Interviewer: The target is ADP-ribose pyrophosphatase, an enzyme that splits ADP-ribose into AMP and ribose 5-phosphate. The sequence used here, which may be one domain of it, is: MTYRNPTPTVDIIIELIDRPARPIVLIERKNPPFGWAIPGGFVDYGESVETAAIREAKEETGLEIELIEQFYVYSDPNRDPRQHTLSVVFLAMAIGEPQAADDAKNLELFEPWQIPQNLCFDHDRILKDYWRYRHYKIRPQIDN
The starting binder is a 66-residue minibinder: GSSSLAAFEAMLGDPRTPEGRARRFLFRQVRNLVRAARSGKASDVQRRTLLRILREDPDLRNYFAQ

Folding the sequences together gives this model.
């Protein structure tokens, strides 16, 4: 019997704390789905979600991060048009100069009020939840 | 002494707050950059980051200038 499980991923909201307003890092995707995304990726077999988050942040942005907290898990079966994924989202901090990976089109810093319109996956929901939490300390609500 | 420690702790803030945690993280990262620069092992990017931070942060600049 073969099990068919959702694929675990991580996404990392990285605050650059050496700049005013502590902007976050977003990447622009080079391949479909096109648009901006939170840095992240699949969890490799044999690694924890924390290890995956640190590794993916380094691969995607070149940044050495410190994890602040495991923010929330986003698991709508339709969130990723490619396959059934779930994402463990982390908040993290870093300093320095992020650099886009070769497989990304671009990398930019966004301040809290500058969320781009063309966000991939469910990242528009994730960032809305993050700004509410950052400003009002209101955590995401459980899906009904 | 204790006044020295109090001044240092006041520079970094309360470790239980998000601001104090971020400030303490910044301090540790700048300390690592200073060590790398002093040993001749800092990359060009690391040196530029260090100089930018110290230019903009008088408390850190004063602490590491000594």
């Amino acid at each position: 019997m073969t099990y068919r499980n959702p694929t675990p991923t991580v996404d990392i909201i990285i605050e650059l704390i050496d700049r005013p307003a502590r902007p976050i890092v977003l990447i622009e995707r080079k391949n479909p789905p096109f648009g901006w995304a939170i840095p992240g990726g699949f969890v490799d077999y044999g690694e924890s979600v924390e290890t995956a988050a640190i590794r993916e942040a380094k691969e995607e942005t070149g940044l050495e991060i410190e994890l602040i907290e495991q923010f929330y898990v986003y698991s709508d079966p339709n969130r990723d048009p490619r396959q059934h994924t779930l994402s463990v989202v982390f908040l993290a901090m870093a300093i320095g100069e992020p650099q886009a990976a070769d497989d990304a089109k671009n990398l930019e810093l966004f301040e809290p009020w500058q969320i781009p319109q063309n966000l991939c996956f469910d990242h528009d929901r994730i960032l809305k939840d993050y700004w509410r939490y950052r400003h009002y300390k209101i955590r995401p609500q459980i899906d009904n | 002494g204790s006044s020295s420690l109090a001044a240092f702790e006041a520079m970094l803030g309360d470790p239980r707050t998000p601001e104090g945690r971020a400030r303490r993280f910044l301090f540790r990262q700048v300390r690592n950059l200073v060590r790398a620069a002093r040993s001749g092992k800092a990359s060009d990017v690391q040196r530029r980051t260090l100089l930018r931070i110290l230019r903009e942060d008088p408390d850190l600049r004063n602490y590491f200038a000594q």
How does it sit?

Designer: Two of its helices face the target. On helix 2, the binder's Phe25 packs against the target's Ile17, Glu66, Met93 and Ala94, Arg28 forms a salt bridge with the target's Glu66, and Gln29 rests on Ile95. On helix 3, Arg52 pairs with the target's Asp18 and Glu97 and hydrogen-bonds to the backbone of Asp18, though it also lies near the like-charged Arg19. Val45 touches Glu97, and Ile53 touches Asp18. Every structure and every outcome we discuss is a model's prediction; none is an experimental result. The starting design is the first reference, and a variant replaces the reference only if it is predicted to bind better.

Interviewer: Start with F25K, in the middle of helix 2. Is it favourable or unfavourable for binding?

Designer: Unfavourable, and by a large margin in the prediction. Phe25 covers Ile17, Met93 and Ala94, which are apolar, along with part of Glu66. With lysine there, the model no longer settles on a way for the binder to dock. A likely reason is that a charged side chain is a poor swap for an aromatic one on a mostly greasy patch. The reference stays as it is.

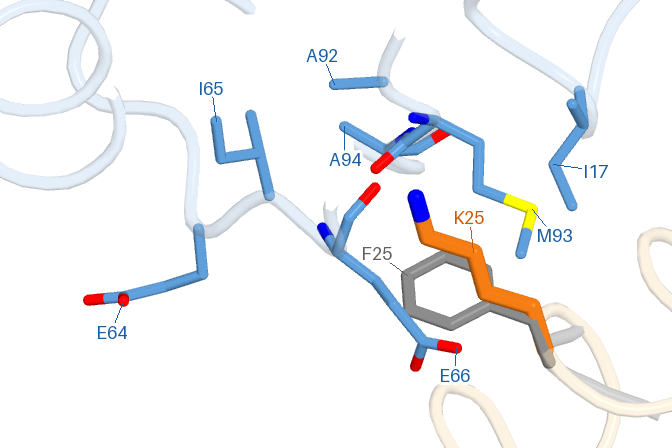
F25K, with the variant laid onto the starting design's pose: old side chain gray, new one orange, and target residues including Ile17, Glu66, Met93 and Ala94 in blue. In every panel, a dashed line is a polar contact in that particular model; the text goes by what most predictions agree on, which may be fewer bonds.

Interviewer: Next, R21F/F25V, two mutations on helix 2. Would you expect the pair to loosen the binder's hold on the target?

Designer: No, the pair is predicted to tighten it. Arg21 only grazes the target's Leu67, Ile68 and Met93, whereas Phe21 packs on Ile68 and Met93. Val25 keeps Ile17 and Met93 but gives up Glu66 and Ala94. Nearby, Leu26 now reaches Ile17, Leu33 reaches Ile95 and Thr49 reaches Gly96, while Val45 loses Glu97. An aromatic ring probably suits the apolar Ile68 and Met93 better than a charged arginine does, but the mutations come together, so neither earns the credit alone. This variant becomes the reference.

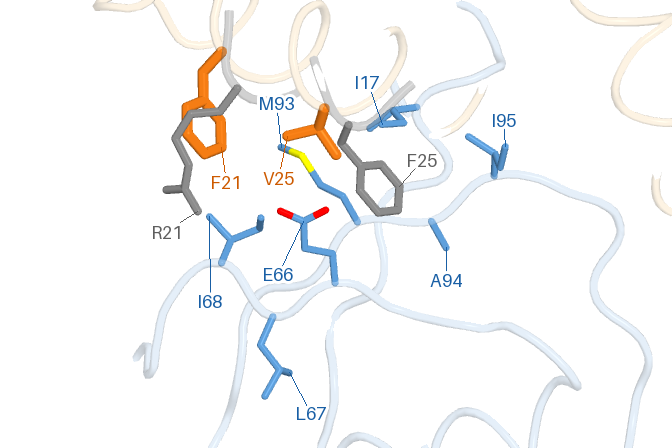
R21F/F25V beside the target's Ile17, Glu66, Ile68 and Met93.

Interviewer: R28Q changes the residue that pairs with Glu66. Stronger binder, weaker binder, or no change?

Designer: Weaker binder, and the predicted drop is large. Arg28 holds a salt bridge with the target's Glu66. Glutamine is polar but uncharged, so it cannot replace that bridge, and the model finds no docking it trusts. Losing the charge pair is the likely reason. The reference keeps Arg28.

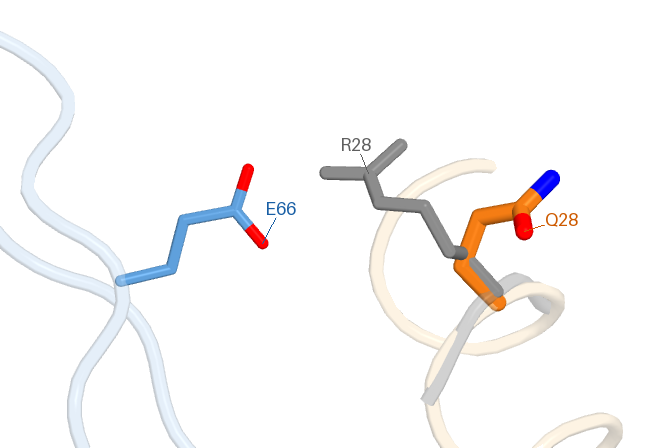
R28Q, with the variant laid onto the reference's pose, beside the target's Glu66.

Interviewer: Assume V25I is introduced, adding one carbon at position 25. Is binding predicted to drop?

Designer: Yes, it is predicted to drop, plainly but not drastically. Val25 packs on the target's Ile17 and Met93; Ile25 keeps Ile17 but trades Met93 for Glu66. That is an exchange of contacts more than a loss, and it doesn't really explain the result. Valine stays in the reference.

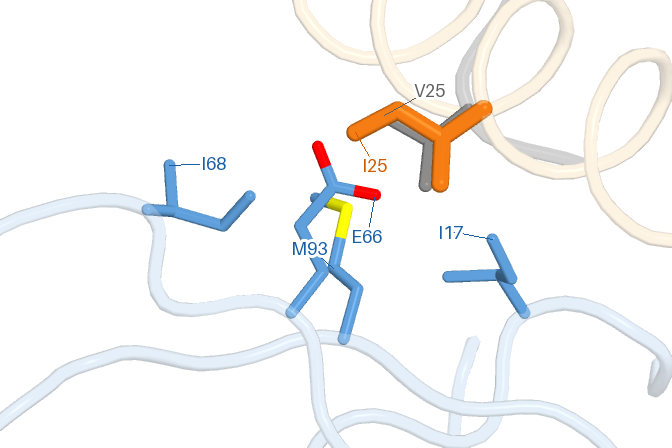
V25I beside the target's Ile17, Glu66, Ile68 and Met93.

Interviewer: R28K/R52K keeps both positive charges but swaps each arginine for lysine. Favourable or unfavourable?

Designer: Unfavourable, with a large predicted loss. In the reference, Arg28 pairs with the target's Glu66, and Arg52 pairs with Asp18 and Glu97 while hydrogen-bonding to the backbone of Asp18. With two lysines, no dependable docking emerges. Positive charge alone seems not to be enough at one or both positions, though the pair can't show which. Both arginines remain.

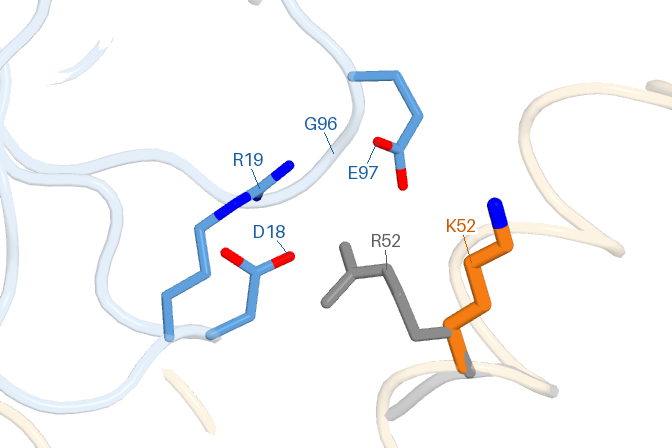
R52K from this pair, with the variant laid onto the reference's pose, beside the target's Asp18, Arg19, Gly96 and Glu97.

Interviewer: V30A/E56V trims one side chain on helix 2 and removes a charge on helix 3. Does it loosen the hold?

Designer: No, the hold is predicted to tighten. Val30 only brushes the target's Ile95, and Ala30 makes no lasting contact. Glu56 scarcely meets Asp18, while Val56 packs on Asp18, Arg19 and Pro20. Elsewhere, Val45 regains Glu97, Arg48 forms a salt bridge with Glu97, and Val25 swaps Met93 for Glu66; Leu33 loses Ile95 and Ile53 loses Asp18. Removing a negative charge beside the target's Asp18 may help, but the two mutations aren't separated. This variant is the new reference.

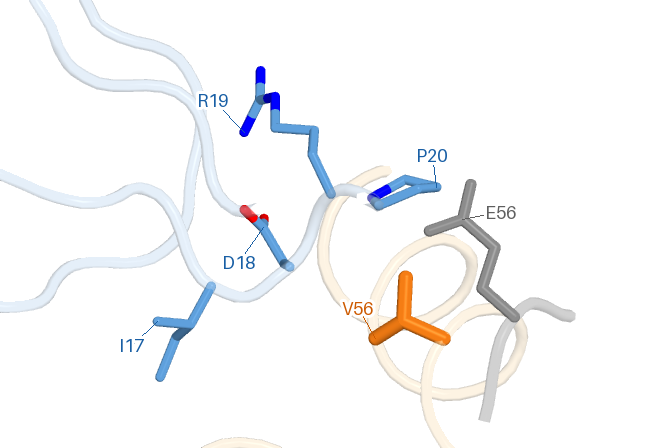
E56V from this pair, with the old binder laid onto the new pose, beside the target's Ile17, Asp18, Arg19 and Pro20.

Interviewer: A22I/L26M puts larger or longer side chains on helix 2. Which bin: stronger, weaker or no change?

Designer: Weaker, by a large predicted margin. Ala22 packs on the target's Ile17 and Met93, and Ile22 adds Arg22. Leu26 packs on Ile17, and Met26 adds Asp18 and Ile95. Val25 also gains Met93, and Gln29 hydrogen-bonds to the backbone of Glu64. Yet Arg48 loses its salt bridge with Glu97, and Arg52 no longer packs on Asp18 or Arg19. Perhaps the added bulk on helix 2 disturbs helix 3, but the contacts don't settle it, nor say which mutation matters more. The reference is unchanged.

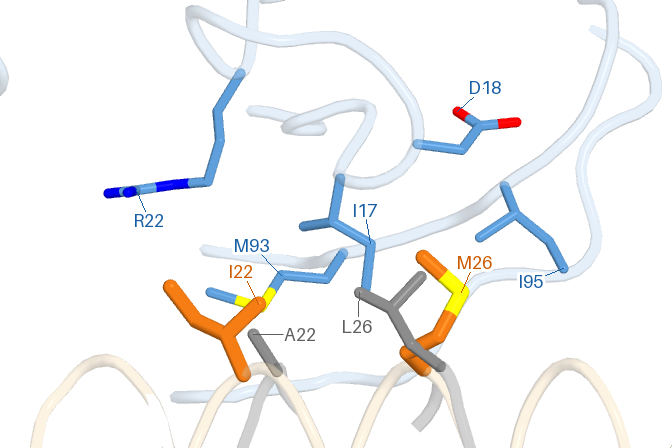
A22I/L26M beside the target's Ile17, Asp18, Arg22, Met93 and Ile95.

Interviewer: Suppose F21Q/R52Y is introduced, replacing an aromatic on one helix and adding one on the other. Is binding predicted to drop?

Designer: Yes, and steeply. In the reference, Phe21 packs on the target's Glu66, Ile68 and Met93. Arg52 pairs with Asp18 and Glu97, and its side chain hydrogen-bonds to the backbone of Gly96. Gln21 finds no steady partner, and the binder docks differently: Tyr52 now lies on Ile17, Glu66, Met93 and Ala94 and hydrogen-bonds to the backbone of Ile95. Tyrosine cannot replace arginine's charge pairs, which may be part of the reason, but the mutations can't be judged apart. The reference stands.

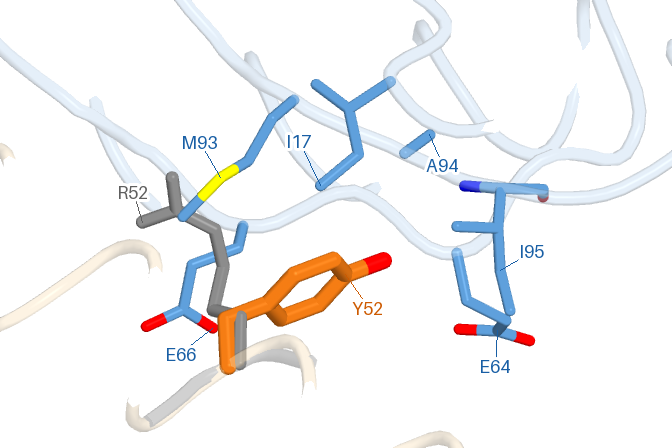
R52Y from this pair, with the old binder laid onto the new pose, beside the target's Ile17, Glu66, Met93, Ala94 and Ile95.

Interviewer: T49H is a single mutation on helix 3. Favourable or unfavourable?

Designer: Unfavourable, and the predicted loss is large. Thr49 packs on the target's Ile95 and Gly96; His49 keeps only Gly96. Around it, Val45 loses Glu97, Arg48 loses its salt bridge with Glu97, and Arg52 loses its hydrogen bond to the backbone of Gly96. Histidine is bulkier than threonine, so it probably fits poorly here and disturbs its neighbours. Threonine stays.

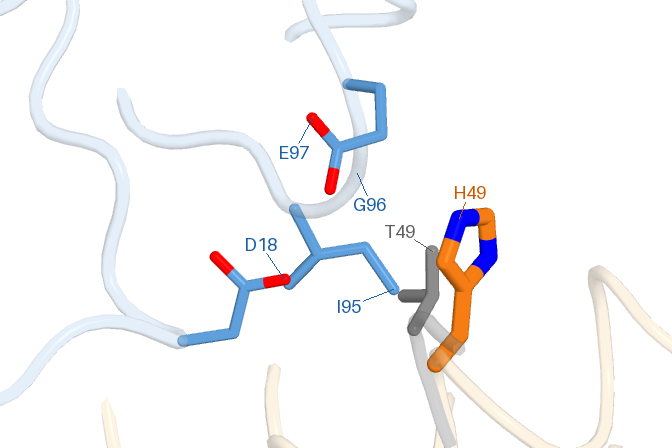
T49H beside the target's Asp18, Ile95, Gly96 and Glu97.

Interviewer: L26W/V56N brings in a large aromatic on helix 2 and a polar residue on helix 3. Would you expect a looser hold?

Designer: Yes, much looser, according to the prediction. Leu26 packs on the target's Ile17, and Val56 packs on Asp18, Arg19 and Pro20. With both replaced, the model can't place the binder with any assurance. Tryptophan may be too large for the space leucine fills, but asparagine could be at fault instead. The reference keeps Leu26 and Val56.

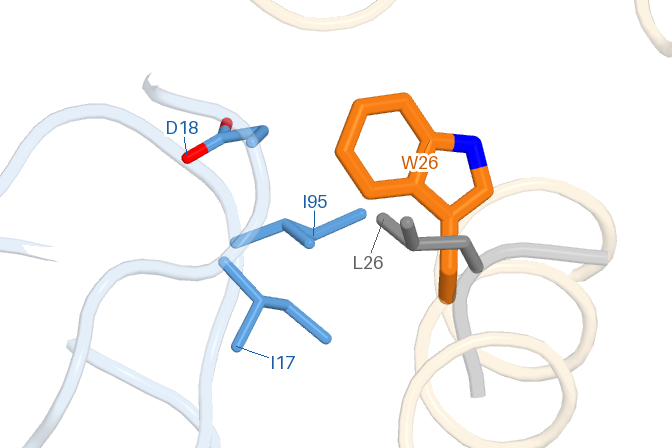
L26W from this pair beside the target's Ile17, Asp18 and Ile95.

Interviewer: V45R/R48H moves the positive charge along helix 3. Stronger, weaker or no change?

Designer: Weaker, a plain predicted loss. Val45 packs on the target's Glu97, and Arg48 forms a salt bridge with it. Arg45 takes over that salt bridge and adds packing and a hydrogen bond with Gln99, but His48 hardly meets Glu97, and Arg52 no longer packs on it. The charge pair is moved, not lost, so the contacts don't clearly explain the result. The reference stays.

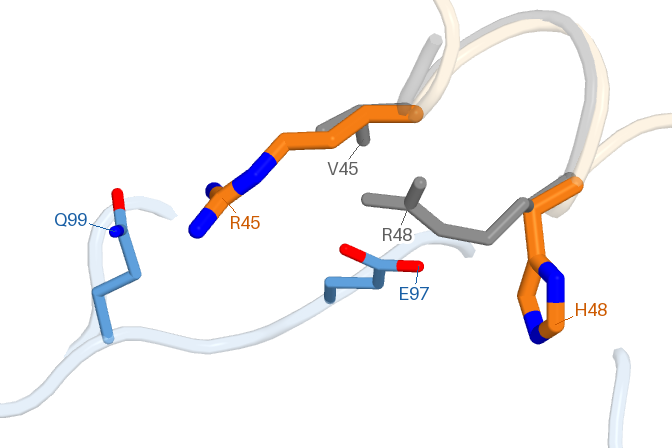
V45R/R48H beside the target's Glu97 and Gln99.

Interviewer: Assume A22E, a negative charge in place of a small residue on helix 2. Does predicted binding drop?

Designer: Yes, it is predicted to drop, though not drastically. Like Ala22, Glu22 packs on the target's Ile17 and Met93, and it gains a salt bridge with the target's Arg22. It also comes close to the target's Glu15, which carries the same charge. Phe21 loses Ile68, and Val25 trades Ile17 for Met93, while Ile53 gains Ile95. The repulsion from Glu15 may outweigh the new bridge. Alanine remains.

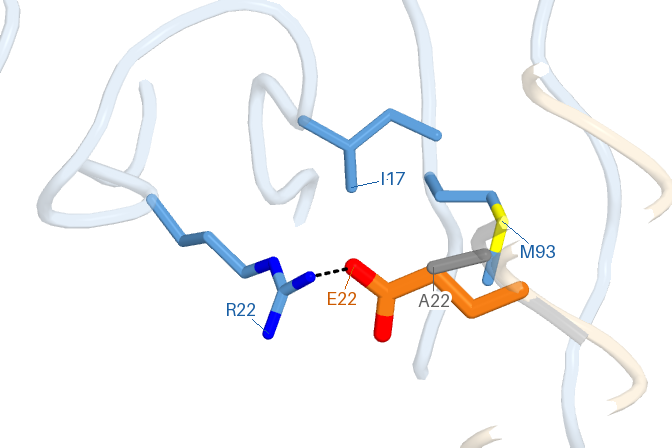
A22E beside the target's Ile17, Arg22 and Met93.

Interviewer: Q29D/R52E introduces two acidic residues. Favourable or unfavourable?

Designer: Unfavourable, with a large predicted loss. Gln29 packs on the target's Ile95, and Arg52 pairs with Asp18 and Glu97. After the change, no credible docking is left. Glutamate at position 52 would face two target residues of its own charge, which is a likely reason, though Q29D may contribute. The reference is kept.

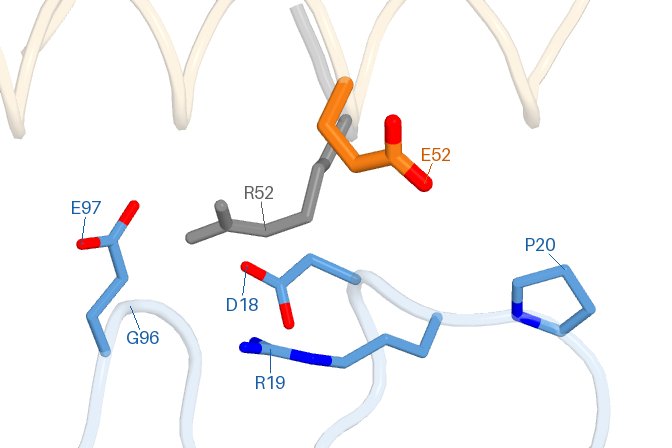
R52E from this pair, with the variant laid onto the reference's pose, beside the target's Asp18, Arg19, Pro20, Gly96 and Glu97.

Interviewer: F21S/R52K shrinks the aromatic and turns arginine into lysine. Does the hold loosen?

Designer: Yes, the model expects it to loosen greatly, and the binder's placement becomes uncertain. Phe21 packs on the target's Glu66, Ile68 and Met93, and serine is too small and polar to cover the same area. Lys52 keeps the charge of Arg52, but not evidently its hold on Asp18, Glu97 and the backbone of Gly96. Either change could be responsible. Phe21 and Arg52 stay.

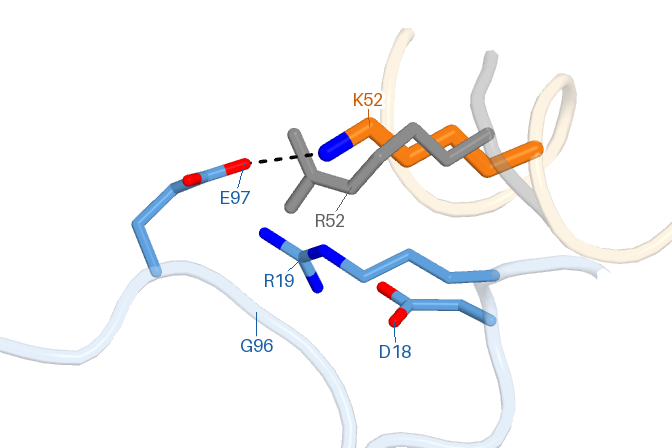
R52K from this pair beside the target's Asp18, Arg19, Gly96 and Glu97.

Interviewer: L26K/R52A adds a charge on helix 2 and removes one on helix 3. Which bin?

Designer: Weaker binder, again by a large predicted margin and with no reliable docking. Leu26 packs on the target's Ile17, an apolar partner that lysine suits poorly. Alanine at position 52 has no charge to offer Asp18 or Glu97. Both losses are plausible causes, and the pair doesn't separate them. The reference is unchanged.

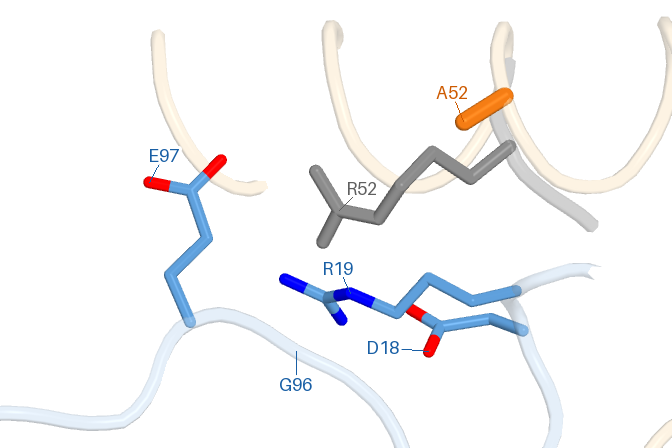
R52A from this pair, with the variant laid onto the reference's pose, beside the target's Asp18, Arg19, Gly96 and Glu97.

Interviewer: Back to position 25 with V25M. If it is introduced, is binding predicted to drop?

Designer: No, it is predicted to rise. Val25 packs on the target's Ile17 and Glu66; Met25 keeps both and adds Met93 and Ala94. Methionine is longer, flexible and still apolar, so it probably covers more of this greasy patch. As a single mutation, it earns the credit itself. This variant becomes the reference.

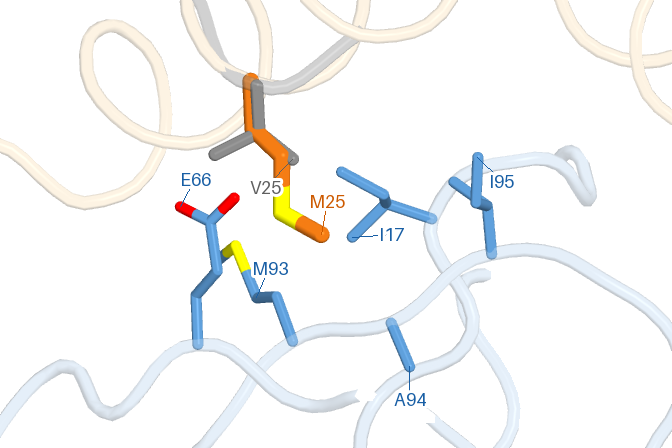
V25M beside the target's Ile17, Glu66, Met93, Ala94 and Ile95.

Interviewer: L26I/I53R changes leucine's shape on helix 2 and adds a charge on helix 3. Favourable or unfavourable?

Designer: Unfavourable, with a large predicted loss and no docking the model can stand behind. Leu26 packs on the target's Ile17, while Ile53 only skims Asp18 and Ile95. L26I is a subtle change and I53R a drastic one, but the contacts don't reveal which does the damage. The reference holds.

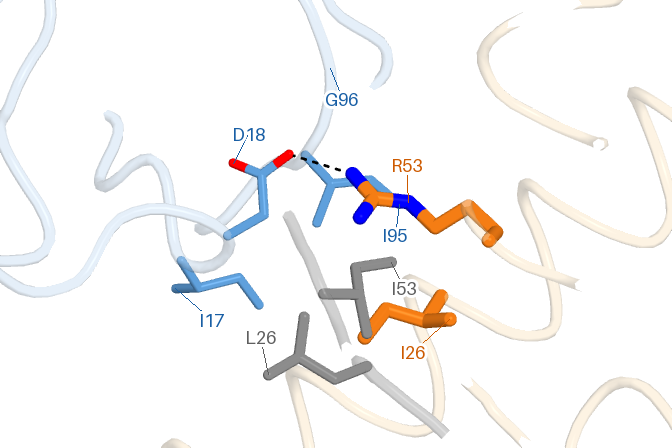
L26I/I53R beside the target's Ile17, Asp18, Ile95 and Gly96.

Interviewer: Which design is the overall best?

Designer: The V25M variant, which also carries R21F, V30A and E56V. It is predicted to bind far better than the starting design, with a confidently modelled interface: GSSSLAAFEAMLGDPRTPEGFARRMLFRQARNLVRAARSGKASDVQRRTLLRILRVDPDLRNYFAQ

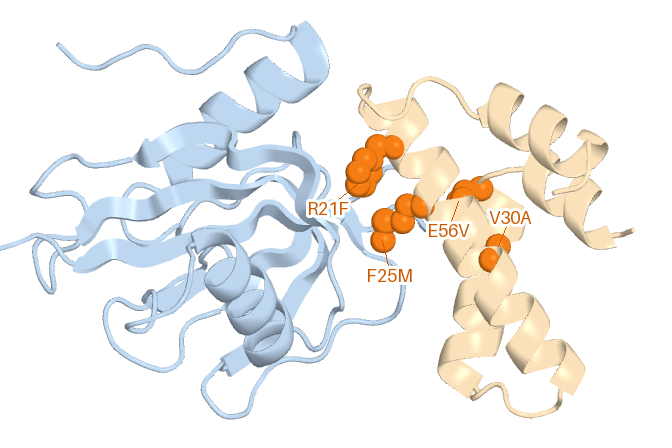
The whole final complex, with the target in pale blue, the binder in pale orange, and the side chains that differ from the start as orange spheres.

Interviewer: What does this target want from a binder?

Designer: The predictions favour an apolar patch on helix 2 flanked by positive charge. Position 25 meets the target's Ile17, Glu66, Met93 and Ala94: methionine does better than valine, valine better than isoleucine, and lysine fails in the starting design. Phenylalanine at 21 suits Ile68 and Met93, though it is only ever tested alongside other mutations. Position 22 favours small alanine over glutamate; isoleucine fails there too, but only together with L26M. Leucine at 26 looks best against Ile17, since all four replacements fail, each in a pair.

For charge, arginine at 28 answers Glu66, and glutamine there is costly. Arginine at 52 answers Asp18 and Glu97. Lysine, tyrosine, glutamate and alanine all fail at 52, always with a partner mutation, so the case is consistent but not isolated. Arg48 also pairs with Glu97, and moving that charge to position 45 doesn't pay in the one pair that tries it.

On helix 3, keep threonine at 49, where histidine costs a lot, and favour valine at 56 beside Asp18, Arg19 and Pro20, with the caution that it arrives together with V30A. Above all, avoid charge on the patch around Ile17 and Met93, acidic residues facing Asp18 and Glu97, and the assumption that lysine can stand in for arginine.